Designing a minibinder against an mRNA interferase

A tyrosine stood on a loop of our target, an mRNA interferase, with a proline right beside it. The site around that pair mixed hydrophobic side chains with charged ones, and facing it was a minibinder of 91 residues. Every structure and binding effect described here was computed, and none was measured.

Here is the target: MIGEYKRYDVVLIDFGENTIGSEQDGIRPAIIIQNDKGNIFSSTTIAMPITSNIKHLNQPTHALLKKSKENGLPYNSMILAECLRQVSEKRIIKKMGAIKNKEMREKIKEIYLANFEG

And here is the starting binder: REYRIKNGLSPEEVEKALRDLLRRNGWTVEPPRYADGVVVVLISREEPPQRAVVQIWRDDDTGEVVVMIDGDNDDVADEIEALLAEVDRRQ

In the starting model, binder V38 and W57 lay against that pair, target P74 and Y75, while binder R58 and D60 also met the tyrosine. Binder V40 rested on target I27, and binder V53 on target I93 and K94. Salt bridges joined binder R33 to target D14, binder D36 to target R28, binder D59 and D61 to target K67, and binder D70 to target K94. Each trial made substitutions in the best binder so far, which I'll call the baseline.

Trial 1 changed M to R at position 68, on strand 5. It would seem that this left predicted affinity for the target higher. The methionine had made no lasting contact, whereas the arginine hydrogen-bonded to the backbone of target G72. That bond presumably outweighed the cost of bringing a positive charge near target K94. R68 was carried forward.

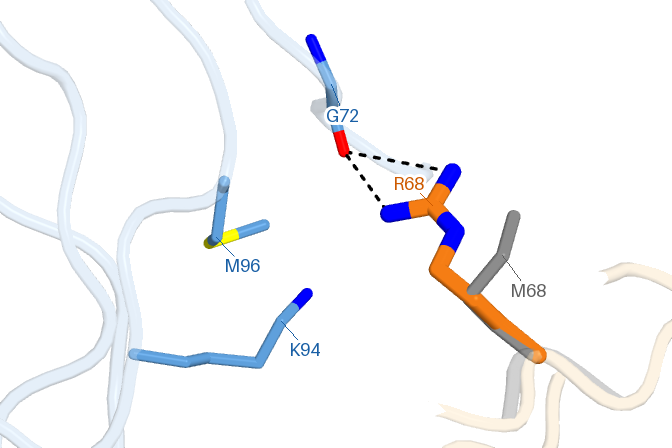
M to R at position 68 beside target G72, K94 and M96, with the old side chain gray, the new one orange and target residues blue. Throughout, dashed lines are the polar contacts of just the one model drawn; some don't hold up in repeat predictions, and the text doesn't count them.

Trial 2 changed R to F at position 33, on strand 2. What this produced was much weaker predicted binding. The phenylalanine still lay against target I27, as the arginine had, but the salt bridge to target D14 was gone. I would infer that hydrophobic contact alone could not replace the charge pair.

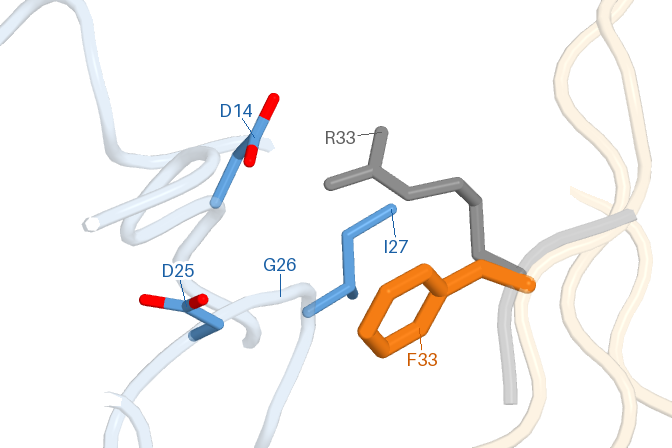
R to F at position 33, with target D14, G26 and I27.

Trial 3 changed V to L at position 38 and L to Q at position 42, both on strand 3. So here's the deal with this variant: it was predicted to bind worse. The valine had nestled against target P74 and Y75, while the longer leucine only grazed target L12. Q42 settled on target I93, which the old leucine had merely brushed. Nearby contacts shifted too, and binder Q55 lost its hydrogen bond to target K94. Leaving the proline and tyrosine was a plausible cost, though neither substitution was tested alone.

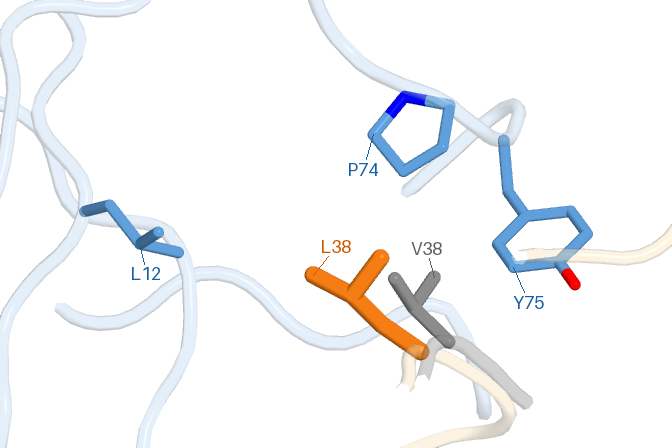
V to L at position 38, with target L12, P74 and Y75.

Trial 4 changed R to Y at position 33 and W to N at position 57, on strand 4. Of the two, baseline and variant, the better predicted binder was the baseline, by far. The variant could not be placed reliably on the target, so I have no new contacts to describe. It had given up both the charge that paired with target D14 and the broad ring that covered target P74 and Y75, and either loss could have mattered.

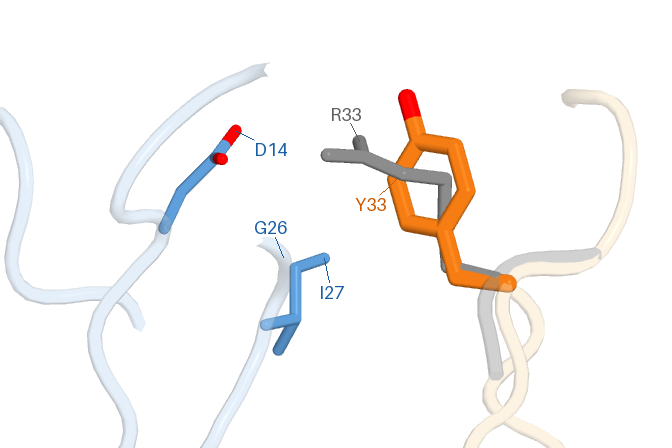
R to Y at position 33, laid onto the earlier design's pose, with target D14, G26 and I27.

Trial 5 changed Q to V at position 55, on strand 4. Owing to this substitution, the modelled complex weakened greatly. The glutamine had hydrogen-bonded to target K94; the short, nonpolar valine found no steady partner. Binder V40 gained contact with target L12, but binder A35 came away from target R28 and binder D36 from target T51. Position 55 apparently needed a polar group that could reach the lysine.

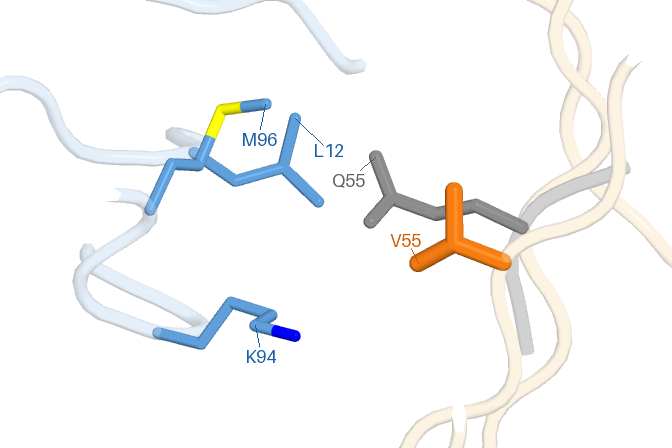
Q to V at position 55, with target L12, K94 and M96.

Trial 6 changed R to Y at position 33 and D to N at loop position 36. It would seem that these left predicted affinity far lower. No dependable binding arrangement emerged. In the baseline, D36 had paired with target R28 and hydrogen-bonded to target T51 and S52. Asparagine kept its shape without its charge, but since the arginine facing target D14 went too, I can't divide the blame.

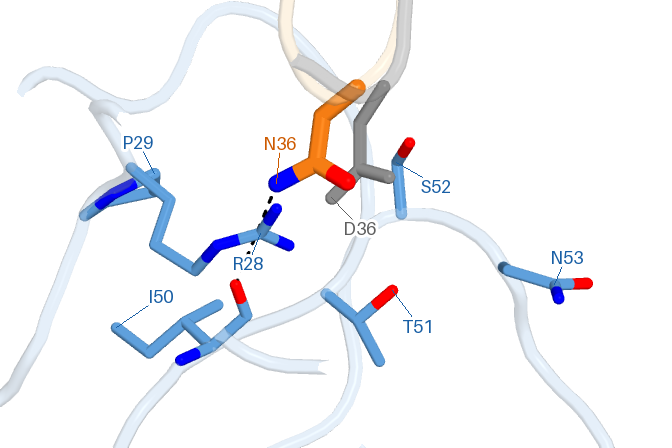
D to N at position 36, with target R28, T51, S52 and N53.

Trial 7 changed V to P at position 38 and D to E at loop position 60. What they produced in the model was much weaker binding. P38 still met target P74 and Y75, and E60 still met the tyrosine, yet binder R58 lost its backbone hydrogen bond to that tyrosine and binder Q55 its bond to target K94. Proline lacks a backbone NH and often distorts strands, which might explain this, although the glutamate could have contributed.

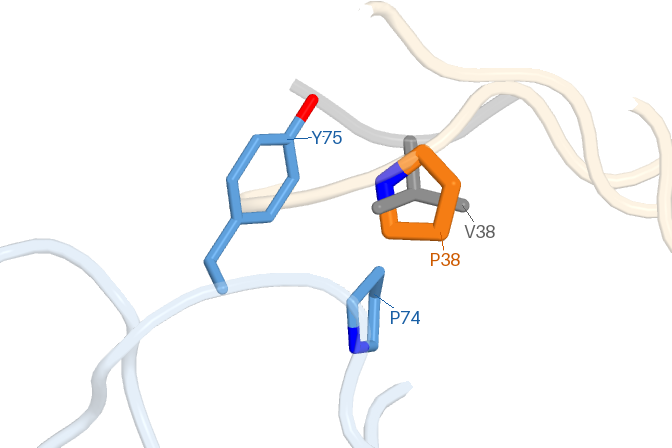
V to P at position 38, with target P74 and Y75.

Trial 8 changed G to E at loop position 37 and Q to E at position 55. Here's the deal with this pair: the variant was predicted to bind better. At 55, the hydrogen bond to target K94 became a salt bridge, while E37 only skimmed target Y75, as the glycine had. Binder A35 moved from target R28 to I27, and binder D36 rearranged its contacts around target S52. The new charge pair was the most visible explanation, but the gain belonged to the substitutions jointly, and both entered the baseline.

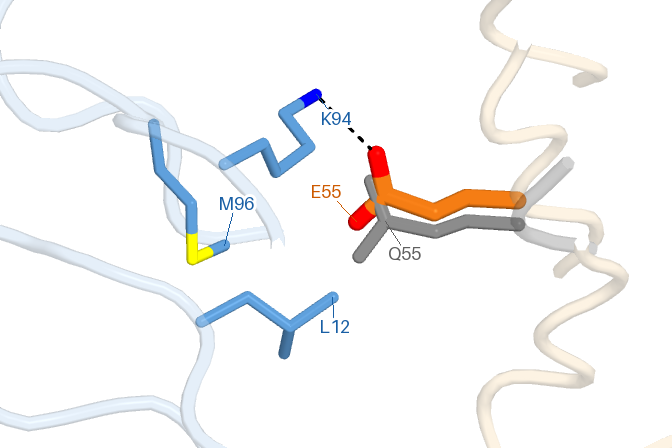
Q to E at position 55, with target L12, K94 and M96.

Trial 9 changed L to D at position 42 and D to E at position 60. Between baseline and variant, the prediction strongly favored the baseline. The contacts did not explain it: position 42 still just brushed target I93, and position 60 still leaned on target Y75. Aspartate is generally a poor fit for strands, so the binder's own fold may have suffered.

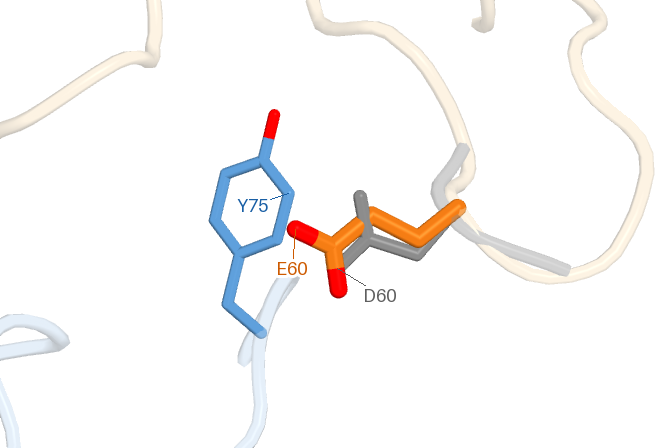
D to E at position 60, with target Y75.

Trial 10 changed E to I at position 37 and R to H at position 58, on strand 4. With these substitutions, the predicted complex weakened sharply. The isoleucine pressed against target Y75, which the glutamate had hardly reached. Meanwhile position 58 lost its backbone hydrogen bond to that tyrosine, and binder D60 slipped off it. One reading is that the new contact came at the expense of more useful ones.

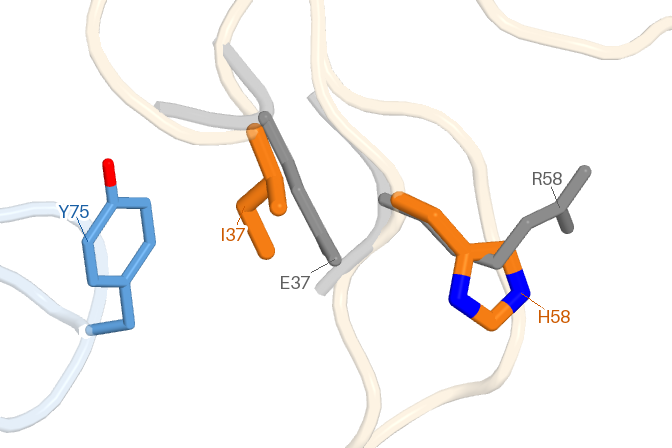
E to I at position 37 and R to H at position 58, with target Y75.

Trial 11 changed E to D at loop position 47. It would seem that this left predicted affinity about where it was. Neither side chain engaged the target steadily, and the charge was conserved. The baseline kept its glutamate.

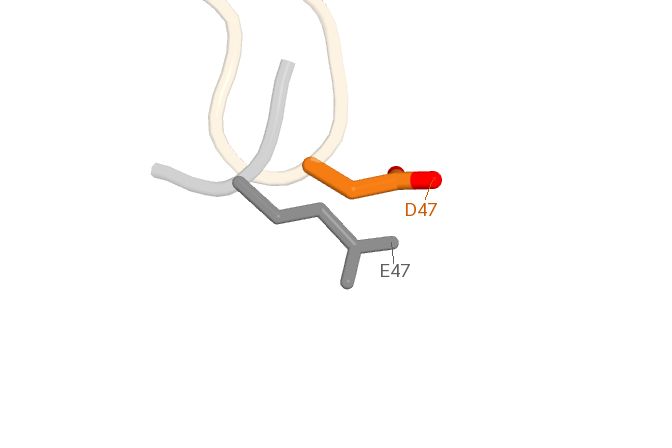
E to D at position 47, with no target residue close enough to draw.

Trial 12 changed R to L at position 68 and D to I at position 70, both on strand 5. What this produced was far weaker computed binding, with no trustworthy placement on the target. These hydrophobic side chains could supply neither the arginine's hydrogen bond to target G72 nor the aspartate's salt bridge to target K94. That suggested this strand needed polar chemistry, without telling us which position mattered more.

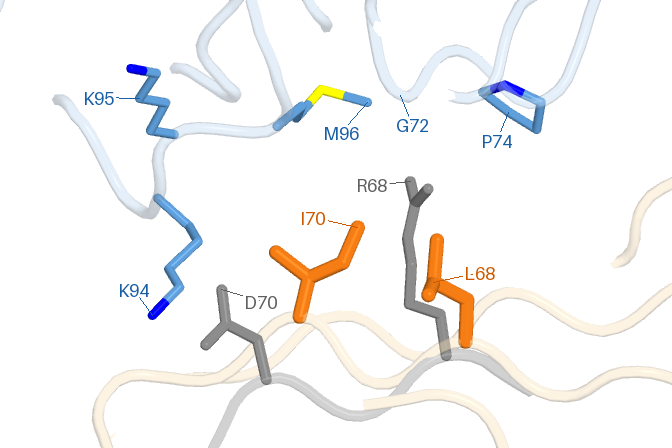
R to L at position 68 and D to I at position 70, with target G72, P74, K94 and M96.

Trial 13 changed E to N at position 37 and R to K at position 68. The deal with this variant was that it bound worse in the prediction. N37 moved into fuller contact with target Y75. K68 lost the hydrogen bond to target G72 while remaining near target K94, so it seemed to keep arginine's drawback without its benefit. The lost negative charge at 37 may also have counted.

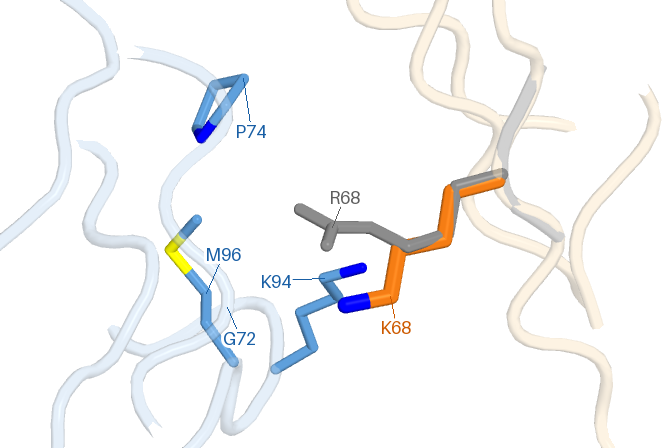
R to K at position 68, with target G72, P74, K94 and M96.

Trial 14 changed E to I at position 37, this time alone. Of the two designs, the better predicted binder was the baseline, by a wide margin. The isoleucine again lay against target Y75, and binder D60 even gained a salt bridge to target K67, so the contacts did not account for the loss. Perhaps the glutamate helped through longer-range attraction to a site rich in positive charge. Either way, the histidine of trial 10 was not needed for a large drop.

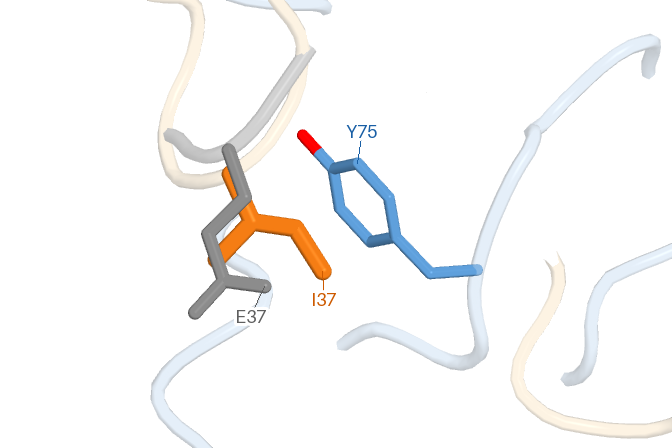
E to I at position 37, with target Y75.

Trial 15 changed E to D at position 12, in helix 1, and E to A at position 81, in helix 2. Owing to these substitutions, the modelled complex strengthened. Neither position held a target contact before or after. Binder R33 came off target I27, and binder D60 gained a salt bridge to target K67, but that bridge had also appeared in trial 14. Any effect was presumably indirect, perhaps through alanine's liking for helices. Both substitutions were carried forward.

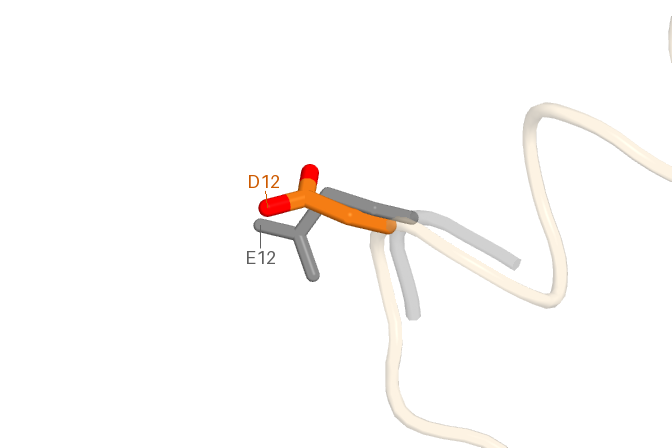
E to D at position 12, with no target residue close enough to draw.

Trial 16 changed E to G at position 37 and E to Q at position 55, restoring the starting residues. It would seem that this left predicted affinity much lower. The salt bridge to target K94 reverted to a hydrogen bond, and position 37 still only skimmed target Y75. Some older contacts returned, including binder A35 against target R28, but evidently did not compensate. This supported trial 8, again without separating the glutamates.

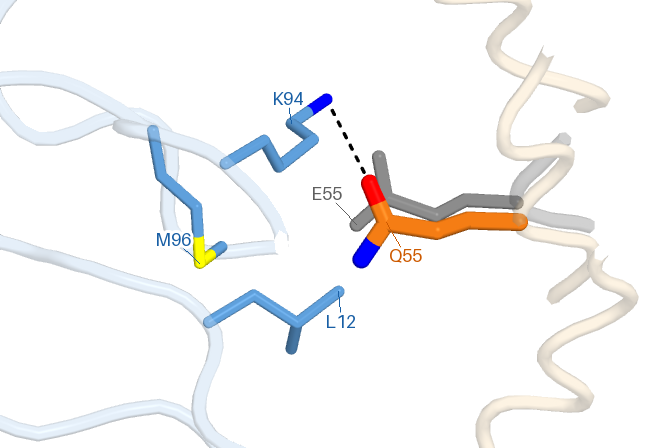
E to Q at position 55, with target L12, K94 and M96.

Trial 17 changed V to F at position 40, on strand 3, and E to D at position 64, on strand 5. What came of it was much weaker predicted binding. The phenylalanine kept the valine's contact with target I27 and also reached target L12, while position 64 remained without a partner. Binder R33 regained target I27, but binder A35 lost it, and binder D60 lost its bridge to target K67. The ring may have crowded the interface, though it was never tried alone.

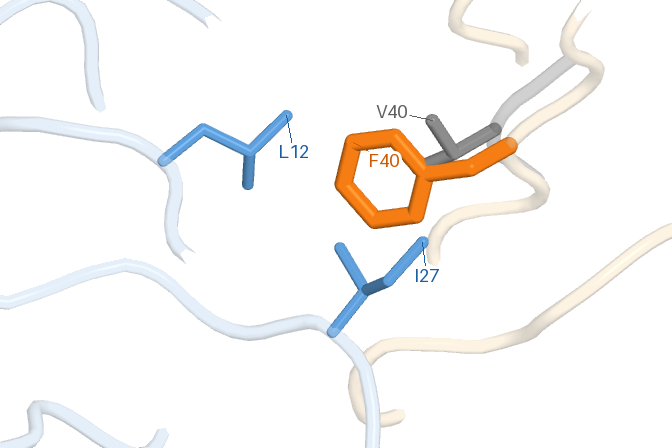
V to F at position 40, with target L12 and I27.

Trial 18 changed E to R at position 37 and D to Y at loop position 61. So here's the deal: this variant was predicted to bind worse. R37 settled against target Y75, but Y61 found no steady partner. The salt bridge from position 61 to target K67 disappeared, as did those from binder D59 and D60. Making the binder less negative plausibly suited this site poorly.

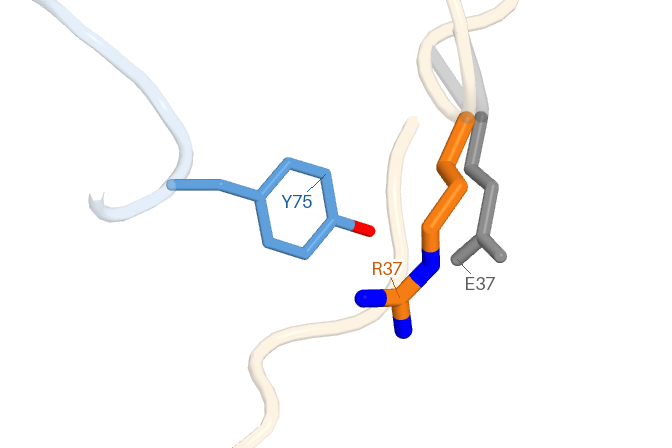
E to R at position 37, with target Y75.

Trial 19 changed E to L at loop position 46. Of baseline and variant, neither was clearly the better predicted binder. The position had no lasting target contact with either side chain, which probably explained its tolerance of so different a residue. The baseline stayed as it was.

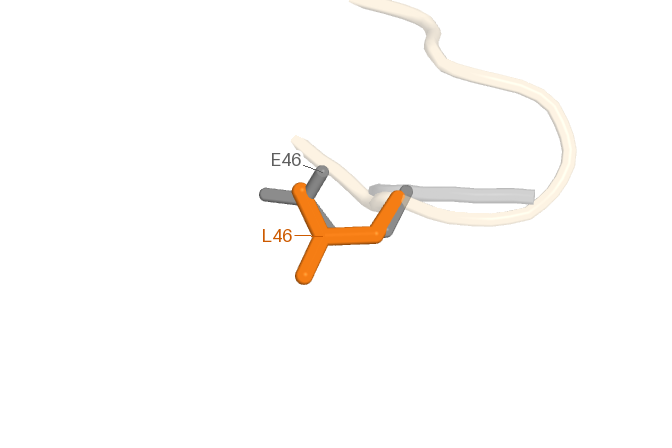
E to L at position 46, with no target residue close enough to draw.

The best design overall was therefore the one from trial 15, carrying D12, E37, E55, R68 and A81. It was predicted to bind far better than the starting binder, and its interface was modelled with confidence.

Here is its sequence: REYRIKNGLSPDEVEKALRDLLRRNGWTVEPPRYADEVVVVLISREEPPQRAVVEIWRDDDTGEVVVRIDGDNDDVADEIAALLAEVDRRQ

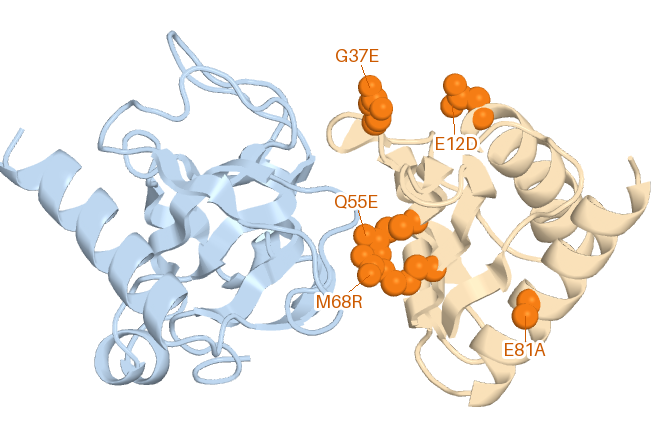
The whole final complex, with the target pale blue, the binder pale orange and the side chains that differ from the start as orange spheres.

So what did this target want? The predictions favored acidic binder residues facing its positive charges: D36 for target R28, E55 and D70 for target K94, and D59, D60 and D61 for target K67. They favored arginine at binder position 33, paired with target D14, and at 68, reaching the backbone of target G72. Glutamate was preferred at 37, despite making little contact. Hydrophobic contact came from binder V38 and W57 on target P74 and Y75, binder A35 and V40 on target I27, and binder V53 on target I93 and K94, with the backbone of binder R58 also holding the tyrosine.

The clearest things to avoid, each tested alone, were hydrophobic replacements at binder positions 33, 37 and 55. With less certainty, because they came in pairs, the predictions also disfavored leucine or proline at 38, a bulky ring at 40, polar residues at 42, glutamate at 60, and loss of the charged side chains at 36, 61, 68 or 70. Above all, they favored matched charges around a modest hydrophobic patch, and extra contact with the target's tyrosine did not by itself improve predicted binding.